The target is an anti-sigma factor antagonist from Bacilli: MNLQVDLHEENSVQHFKVVGEIDAFTAPVLREKLSEHPVKEGMKAEIDLSDVEYMDSTGLGVFVGYFKQVKESGGQVKITGLSPRLKRLFDITGLDEVMDIEAHKEDKGGFNDATV

The starting design is a 94-residue minibinder: GSERRRRVRKLLKRAQRLISRIRKYIREAVDIDDSPEVEALIQELISALIKFAEPLESSGGESISEKVIAEFIIKVMRPAFRLKTFLREAREAQ

Computed backbone of the complex, before any changes:
Amino acid sequence: MNLQVDLHEENSVQHFKVVGEIDAFTAPVLREKLSEHPVKEGMKAEIDLSDVEYMDSTGLGVFVGYFKQVKESGGQVKITGLSPRLKRLFDITGLDEVMDIEAHKEDKGGFNDATV
Amino acid sequence: GSERRRRVRKLLKRAQRLISRIRKYIREAVDIDDSPEVEALIQELISALIKFAEPLESSGGESISEKVIAEFIIKVMRPAFRLKTFLREAREAQ
Repeated sequence: MNLQVDLHEENSVQHFKVVGEIDAFTAPVLREKLSEHPVKEGMKAEIDLSDVEYMDSTGLGVFVGYFKQVKESGGQVKITGLSPRLKRLFDITGLDEVMDIEAHKEDKGGFNDATV
Repeated sequence: GSERRRRVRKLLKRAQRLISRIRKYIREAVDIDDSPEVEALIQELISALIKFAEPLESSGGESISEKVIAEFIIKVMRPAFRLKTFLREAREAQ
């Protein structure tokens, strides 16, 4: 099981790109990568999951914890690129009502309203 | 037969009401405060919800066994109650 997390900052937004599988074995790596940047007042984070092929409850819990920390500091977390299967995990748990989950047309490319 | 199907439907309805409550508790807990104890409770409930939803989605609920439903209810009762209690206490403490 492999997990790769790439981070870059652009326009004061922390962009996390996650690749691979998120489970109990890889979740500690994900948690550690998200924690590498201190949560600061008004922080904006975007987490791209478009290349995540599998996620279980442990992985979802990592995102819940991160979301709580950022929101408590007045920041925002946006999750993008969810496959239909991953989106169902957020729906099943009701977390799609709490977290900022972007529509698929904003997953990559960055154009609003257009699927360019 | 029909008696078994009726009992399964009653258990499933109980589980569905419990799921609705658990989703509400999770939503409220995520918005209020960050605590290791609360985070662990949320994790337990998320795990149970996902595991229970898999057989529900694949079968539409018709062929889900009584045992699977009962195991779900038993697994979530204590963490759901603990989370509800935490939310009540947090609300009273402001």

The site is mostly helical. Its largely nonpolar center includes the target's Leu60, Leu89, Ile92, Thr93 and Val98, bordered by the charged Lys68, Lys71, Arg88, Asp91 and Glu97. The binder covers it with its first two helices and their connecting loop. Every structure and binding effect described here is predicted by computation rather than measured.

## Candidate 1

In the binder's first helix, Arg23 changes to Glu and Ala29 to Val. Arg23 hydrogen-bonds to the target's Ile92 backbone and rests against Ile92, Thr93 and Gly94; Ala29 grazes target Lys68. Predicted affinity decreases sharply. No reliable pose emerges, perhaps because the target's Asp91 and Glu97 repel glutamate, though the valine may contribute.

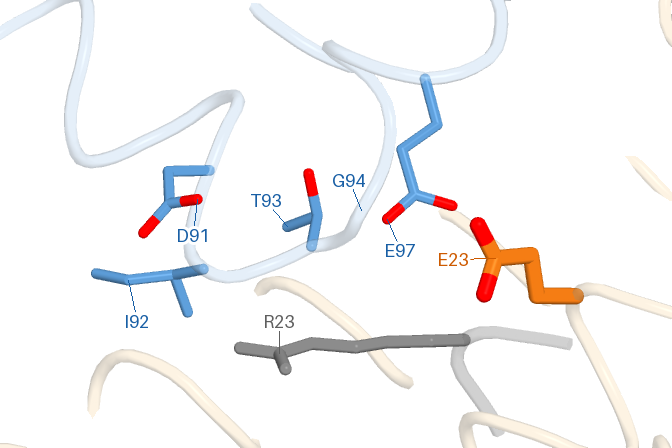
Arg23 (old side chain, gray) to Glu (new, orange), overlaid on the earlier pose, with target Asp91, Ile92 and Glu97 (blue). Dashes in these pictures mark polar contacts in a single prediction; the text goes by what most predictions agree on, which may be fewer bonds.

## Candidate 2

In the second helix, Gln43 changes to His and Ile46 to Asn. Gln43 hydrogen-bonds to the target's Ser57 backbone, while Ile46 contacts target Ser57, Leu60 and Thr93. The calculation strongly disfavors the pair and cannot place the binder confidently. A polar amide probably suits the nonpolar center poorly, and histidine may miss the hydrogen bond.

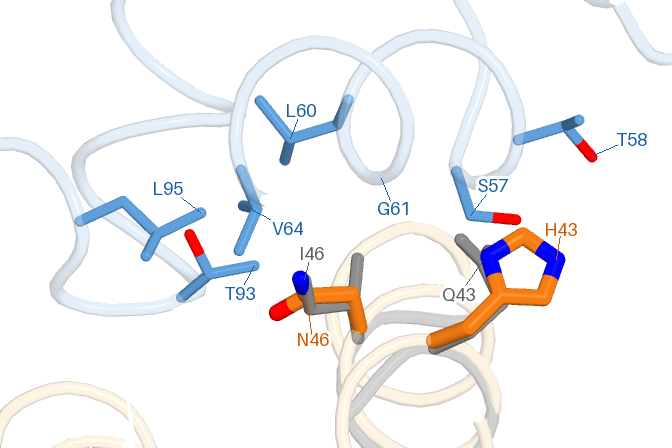
Gln43 to His and Ile46 to Asn, overlaid on the earlier pose, with target Ser57, Leu60 and Thr93.

## Candidate 3

The loop's Asp34, which forms a salt bridge with target Lys68 and lies near target Glu72, changes to Pro. Predicted affinity decreases, and the pose becomes uncertain. Proline removes the charge and restricts the backbone; either could matter.

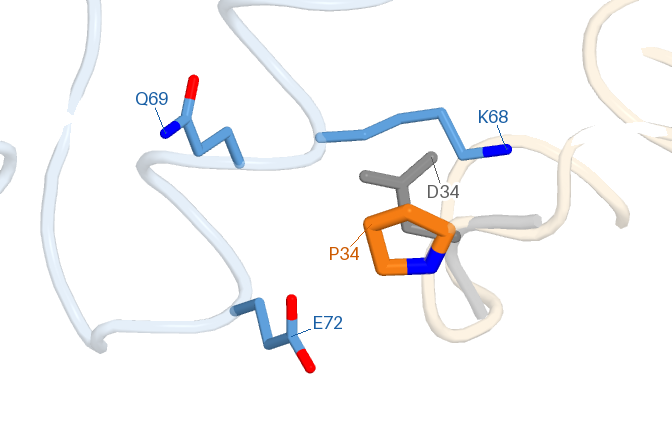
Asp34 to Pro, with target Lys68 and Glu72.

## Candidate 4

Ser47, in the second helix and just brushing target Ser57, changes to Gly. The calculation disfavors it. That faint contact persists, so the cause may instead be glycine's tendency to destabilize helices.

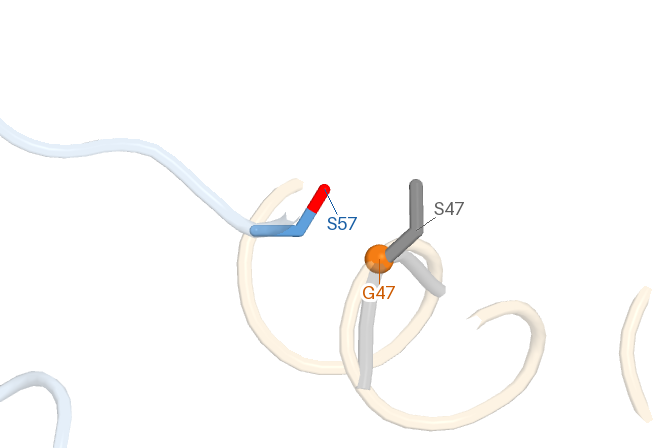
Ser47 to Gly, with target Ser57.

## Candidate 5

Arg23 to Gln and Gln43 to Glu alter the residues that hydrogen-bond to the target's backbone at Ile92 and Ser57. Predicted affinity falls steeply, with no dependable pose. Charged glutamate cannot donate a hydrogen bond as glutamine can, but this pair does not separate the two effects.

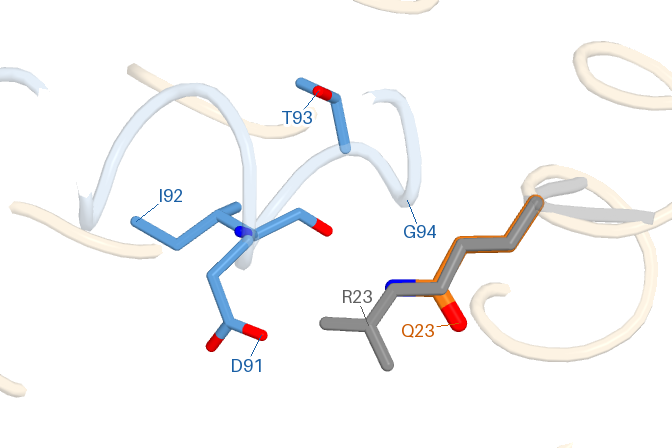
Arg23 to Gln, overlaid on the earlier pose, with target Asp91 through Gly94.

## Candidate 6

Arg23 to Val and Ile46 to Asn replace two residues touching target Thr93. The candidate is heavily disfavored, and its placement is unresolved. Valine's side chain cannot hydrogen-bond and asparagine offers little nonpolar surface, so both helices may lose their hold.

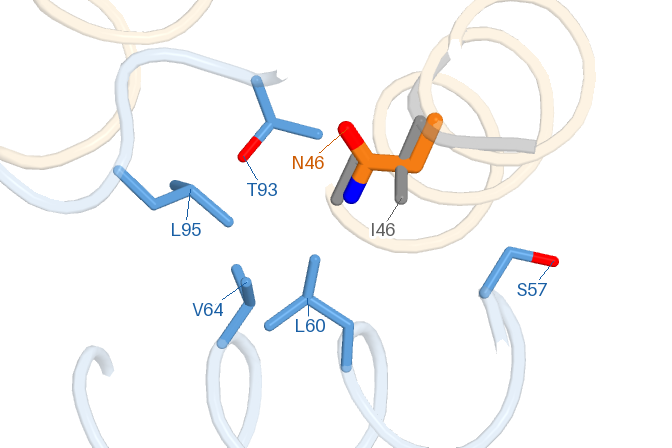
Ile46 to Asn, overlaid on the earlier pose, with target Leu60 and Thr93.

## Candidate 7

The binder's Val30 and Glu57 both change to Ser. Val30 nestles against the target's Phe67, Lys68 and Val98, and Glu57 pairs with target Arg88. Predicted affinity decreases greatly, leaving no trustworthy pose. Small, neutral serine probably replaces neither the packing nor the salt bridge.

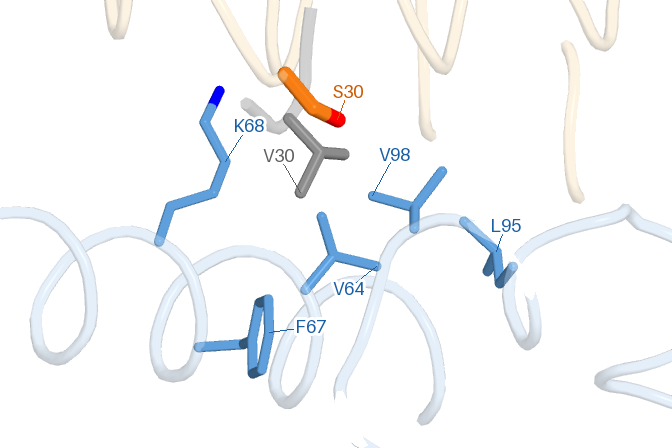
Val30 to Ser, with target Phe67, Lys68 and Val98.

## Candidate 8

Asp33 changes to Glu and Ile50 to Met. Asp33 makes a backbone hydrogen bond to target Lys68; Ile50 touches target Ser57, Leu89 and Thr93. Predicted affinity is essentially unchanged, so the starting design remains the running best.

Met50 trades target Thr93 for Asp56. Glu33 only skims target Lys68, which now bonds to the binder's backbone at Ala29 and Ile32. Binder Ile42 reaches target Val64, while Gln43 loses its hydrogen bond. Gains and losses may cancel.

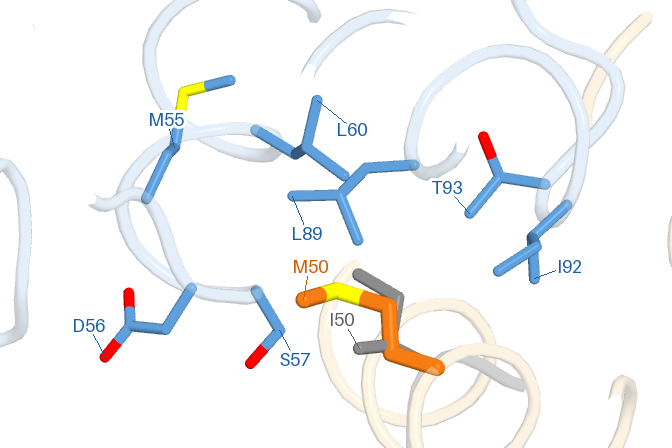
Ile50 to Met, with target Asp56, Ser57 and Leu89.

## Candidate 9

Gln43, hydrogen-bonded to the target's Ser57 backbone, changes to Ser. The substitution is disfavored by the calculation. Serine keeps no stable target contact, probably because it is too short to span the gap.

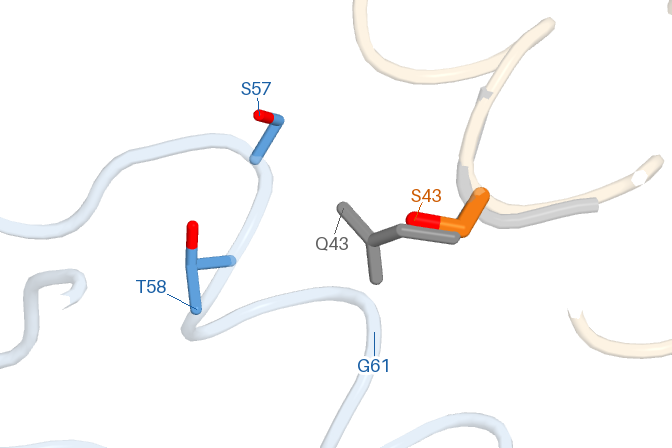
Gln43 to Ser, with target Ser57 and Thr58.

## Candidate 10

Asp31 to Arg and Glu57 to Asp alter the binder's salt bridges to target Lys71 and Arg88, respectively. Predicted affinity increases greatly, and both substitutions enter the running best.

Arg31 lies against target Val98, despite the like charge of nearby Lys71, and Asp57 retains the bridge to Arg88. Binder Arg23 gains a salt bridge with target Asp91 and binder Arg27 meets target Gly94, while Asp33 loses its backbone bond. The binder may sit better overall, but neither substitution can be credited alone.

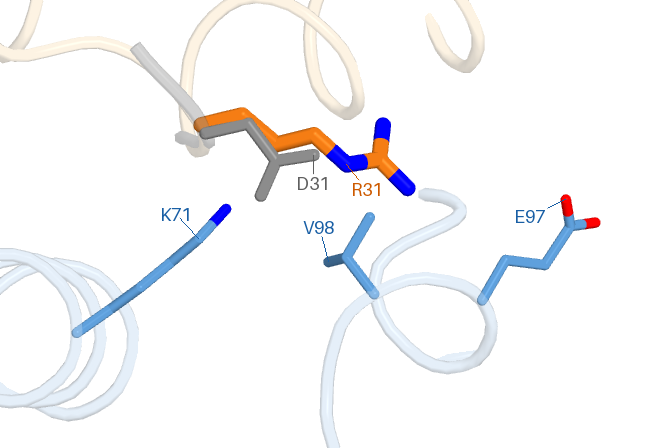
Asp31 to Arg, with target Lys71, Glu97 and Val98.

## Candidate 11

Leu49, in the second helix against target Thr93, changes to Phe. The calculation strongly disfavors it relative to the new running best. No convincing pose remains, suggesting that the rigid ring is too bulky here.

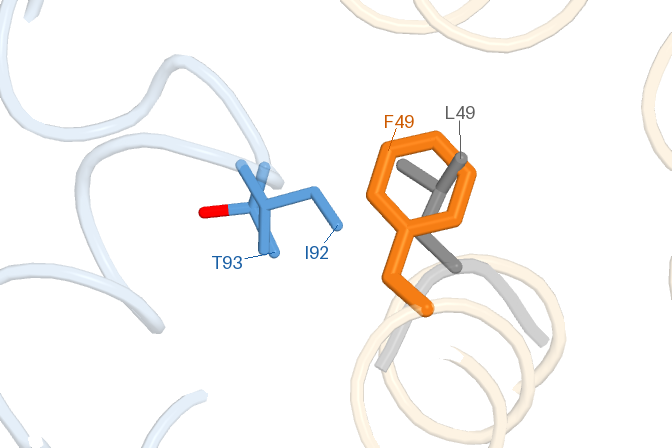
Leu49 to Phe, with target Ile92 and Thr93.

## Candidate 12

Glu54, which grazes target Arg85, changes to Ala, and Asp57, paired with target Arg88, changes to Asn. Predicted affinity decreases. Ala54 has no lasting contact, Asn57 hardly reaches Arg88, and binder Arg23 loses its salt bridge. Since asparagine resembles aspartate in size, lost charge is a plausible cause.

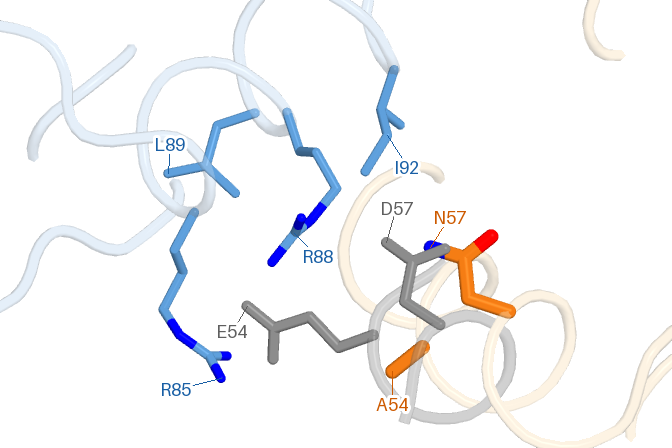
Glu54 to Ala and Asp57 to Asn, with target Arg85 and Arg88.

## Candidate 13

Arg31, resting on target Val98, changes to Gln, and Asp34, paired with target Lys68, changes to Pro. The calculation disfavors the combination. Gln31 touches target Lys71, and Pro34 meets Lys68 without a salt bridge. Packing on target Gly94 and Thr93 also thins. These losses apparently outweigh any relief from charge repulsion at position 31.

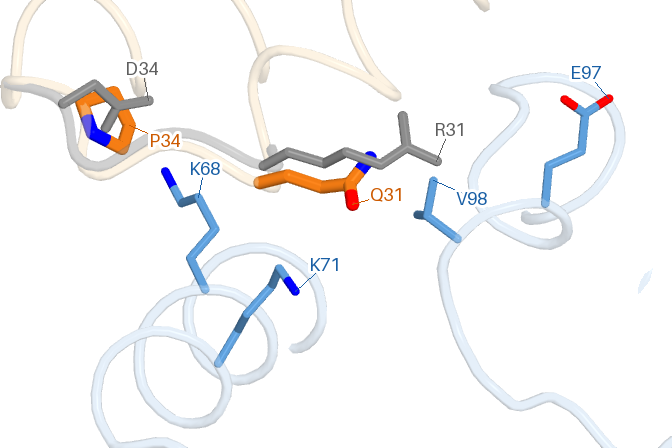
Arg31 to Gln and Asp34 to Pro, with target Lys68, Lys71 and Val98.

## Candidate 14

Leu49, against target Thr93, changes to Ile, and Asp57, the partner of target Arg88, changes to Arg. A large decrease in predicted affinity follows. Ile49 shifts to target Ile92, Arg57 lies against Arg88, and the first helix loses contacts with target Asp91, Ile92 and Leu95. Repulsion between the arginines likely contributes.

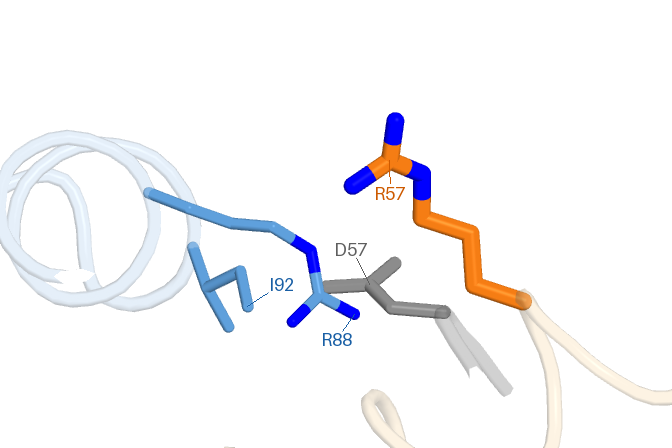
Asp57 to Arg, with target Arg88 and Ile92.

## Candidate 15

Gln43 changes to Glu and Ser47 to Gly; the first hydrogen-bonds to target Ser57 and the second brushes it. Predicted affinity decreases. Both new residues make only glancing contact, and binder Ile26 and Arg27 lose their packing on target Leu95 and Gly94. A missing hydrogen bond and a looser helix could each contribute.

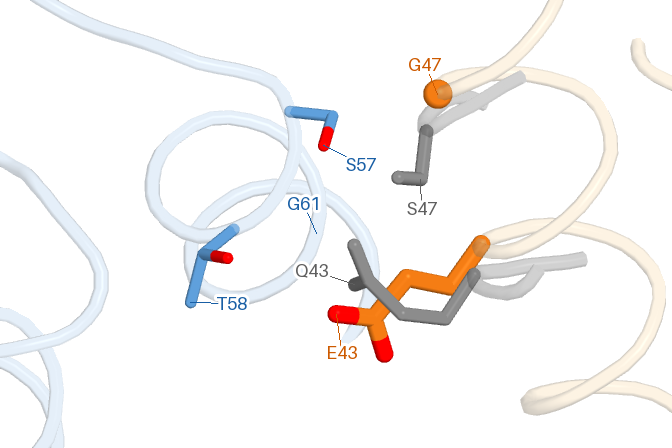
Gln43 to Glu and Ser47 to Gly, with target Ser57 and Thr58.

## Candidate 16

Arg23 changes to Gln alone. In the running best, it hydrogen-bonds to the target's Asp91 and Ile92 backbone, forms a salt bridge with Asp91, and lies along Ile92 through Gly94. The calculation favors the substitution, which is carried forward.

Glutamine keeps everything but the salt bridge, suggesting that reach and hydrogen bonding matter more here than positive charge. Candidate 5 may therefore have suffered from Glu43 or from its different background.

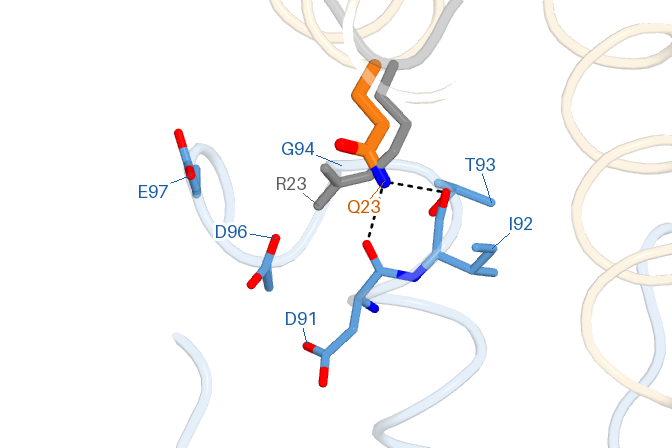
Arg23 to Gln, with target Asp91 through Gly94.

## Candidate 17

Gln23, bonded to the target's Asp91 and Ile92 backbone, changes to Ser, and Leu49, against target Thr93, changes to Met. Predicted affinity drops sharply. Ser23 touches only Thr93. Met49 adds target Ile92 and Val30 adds target Val64, but binder Ile26, Ile50 and Ala53 lose contacts. Serine is probably too short for the backbone bonds, and methionine may disturb its neighbors.

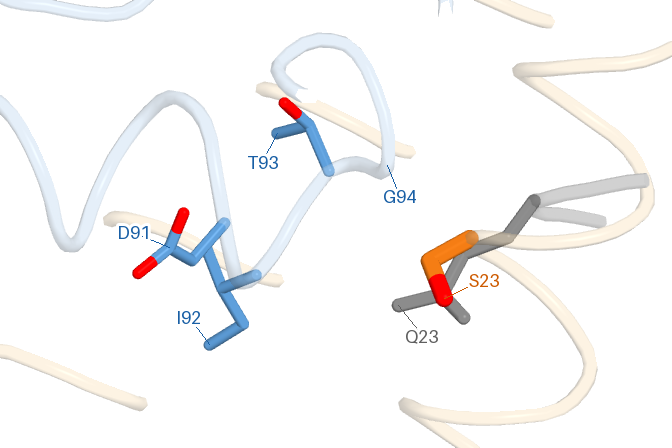
Gln23 to Ser, with target Asp91, Ile92 and Thr93.

## Candidate 18

Gln16, which has no stable target contact, changes to Arg, and Ile46, touching target Ser57, Leu60 and Thr93, changes to Met. Predicted affinity increases, and both are kept.

Met46 retains Leu60 and Thr93 but leaves Ser57, which gains another hydrogen bond from binder Gln43. Flexible methionine may make room for that bond. Arg16 makes no steady contact either, though an indirect contribution remains possible.

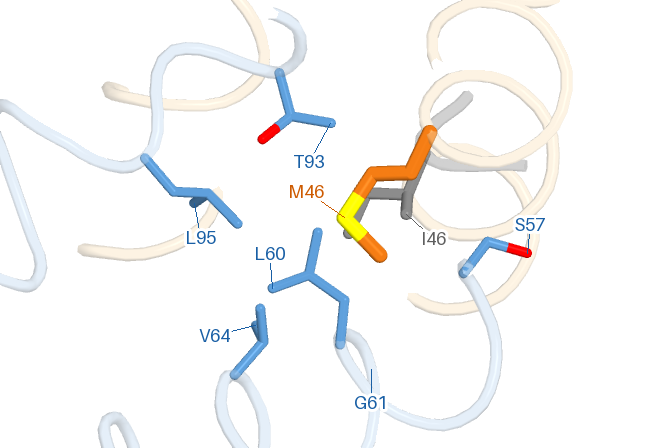
Ile46 to Met, with target Ser57, Leu60 and Thr93.

## What the predictions favor

The overall best is candidate 18: GSERRRRVRKLLKRARRLISRIQKYIREAVRIDDSPEVEALIQELMSALIKFAEPLDSSGGESISEKVIAEFIIKVMRPAFRLKTFLREAREAQ

It carries Gln16 to Arg, Arg23 to Gln, Asp31 to Arg, Ile46 to Met and Glu57 to Asp. Its interface is confidently modelled, and its predicted affinity is far above that of the starting design.

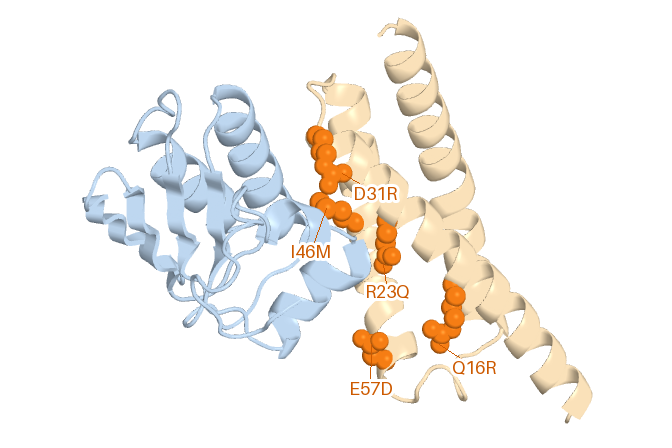
The final complex, with the target pale blue, the binder pale orange and the substituted side chains as orange spheres.

At the center, the predictions favor aliphatic or methionine side chains: binder Ile26 and Val30 over the target's Leu95 region, and binder Met46, Leu49, Ile50 and Ala53 over its Leu60, Leu89, Ile92 and Thr93. On either side, they favor long hydrogen-bond donors, with glutamines at binder positions 23 and 43 reaching the target's backbone.

At the rim, the favored designs keep acidic residues at binder positions 34 and 57, facing target Lys68 and Arg88, and Arg27 facing target Glu97. Arg31 is favored together with Asp57, as Met46 is with Arg16.

Single substitutions argue against proline at 34, serine at 43, glycine at 47 and phenylalanine at 49. Paired substitutions also caution, less conclusively, against short or acidic residues at 23, small polar residues at 30 and 46, glutamate at 43, and neutral or positive residues at 57.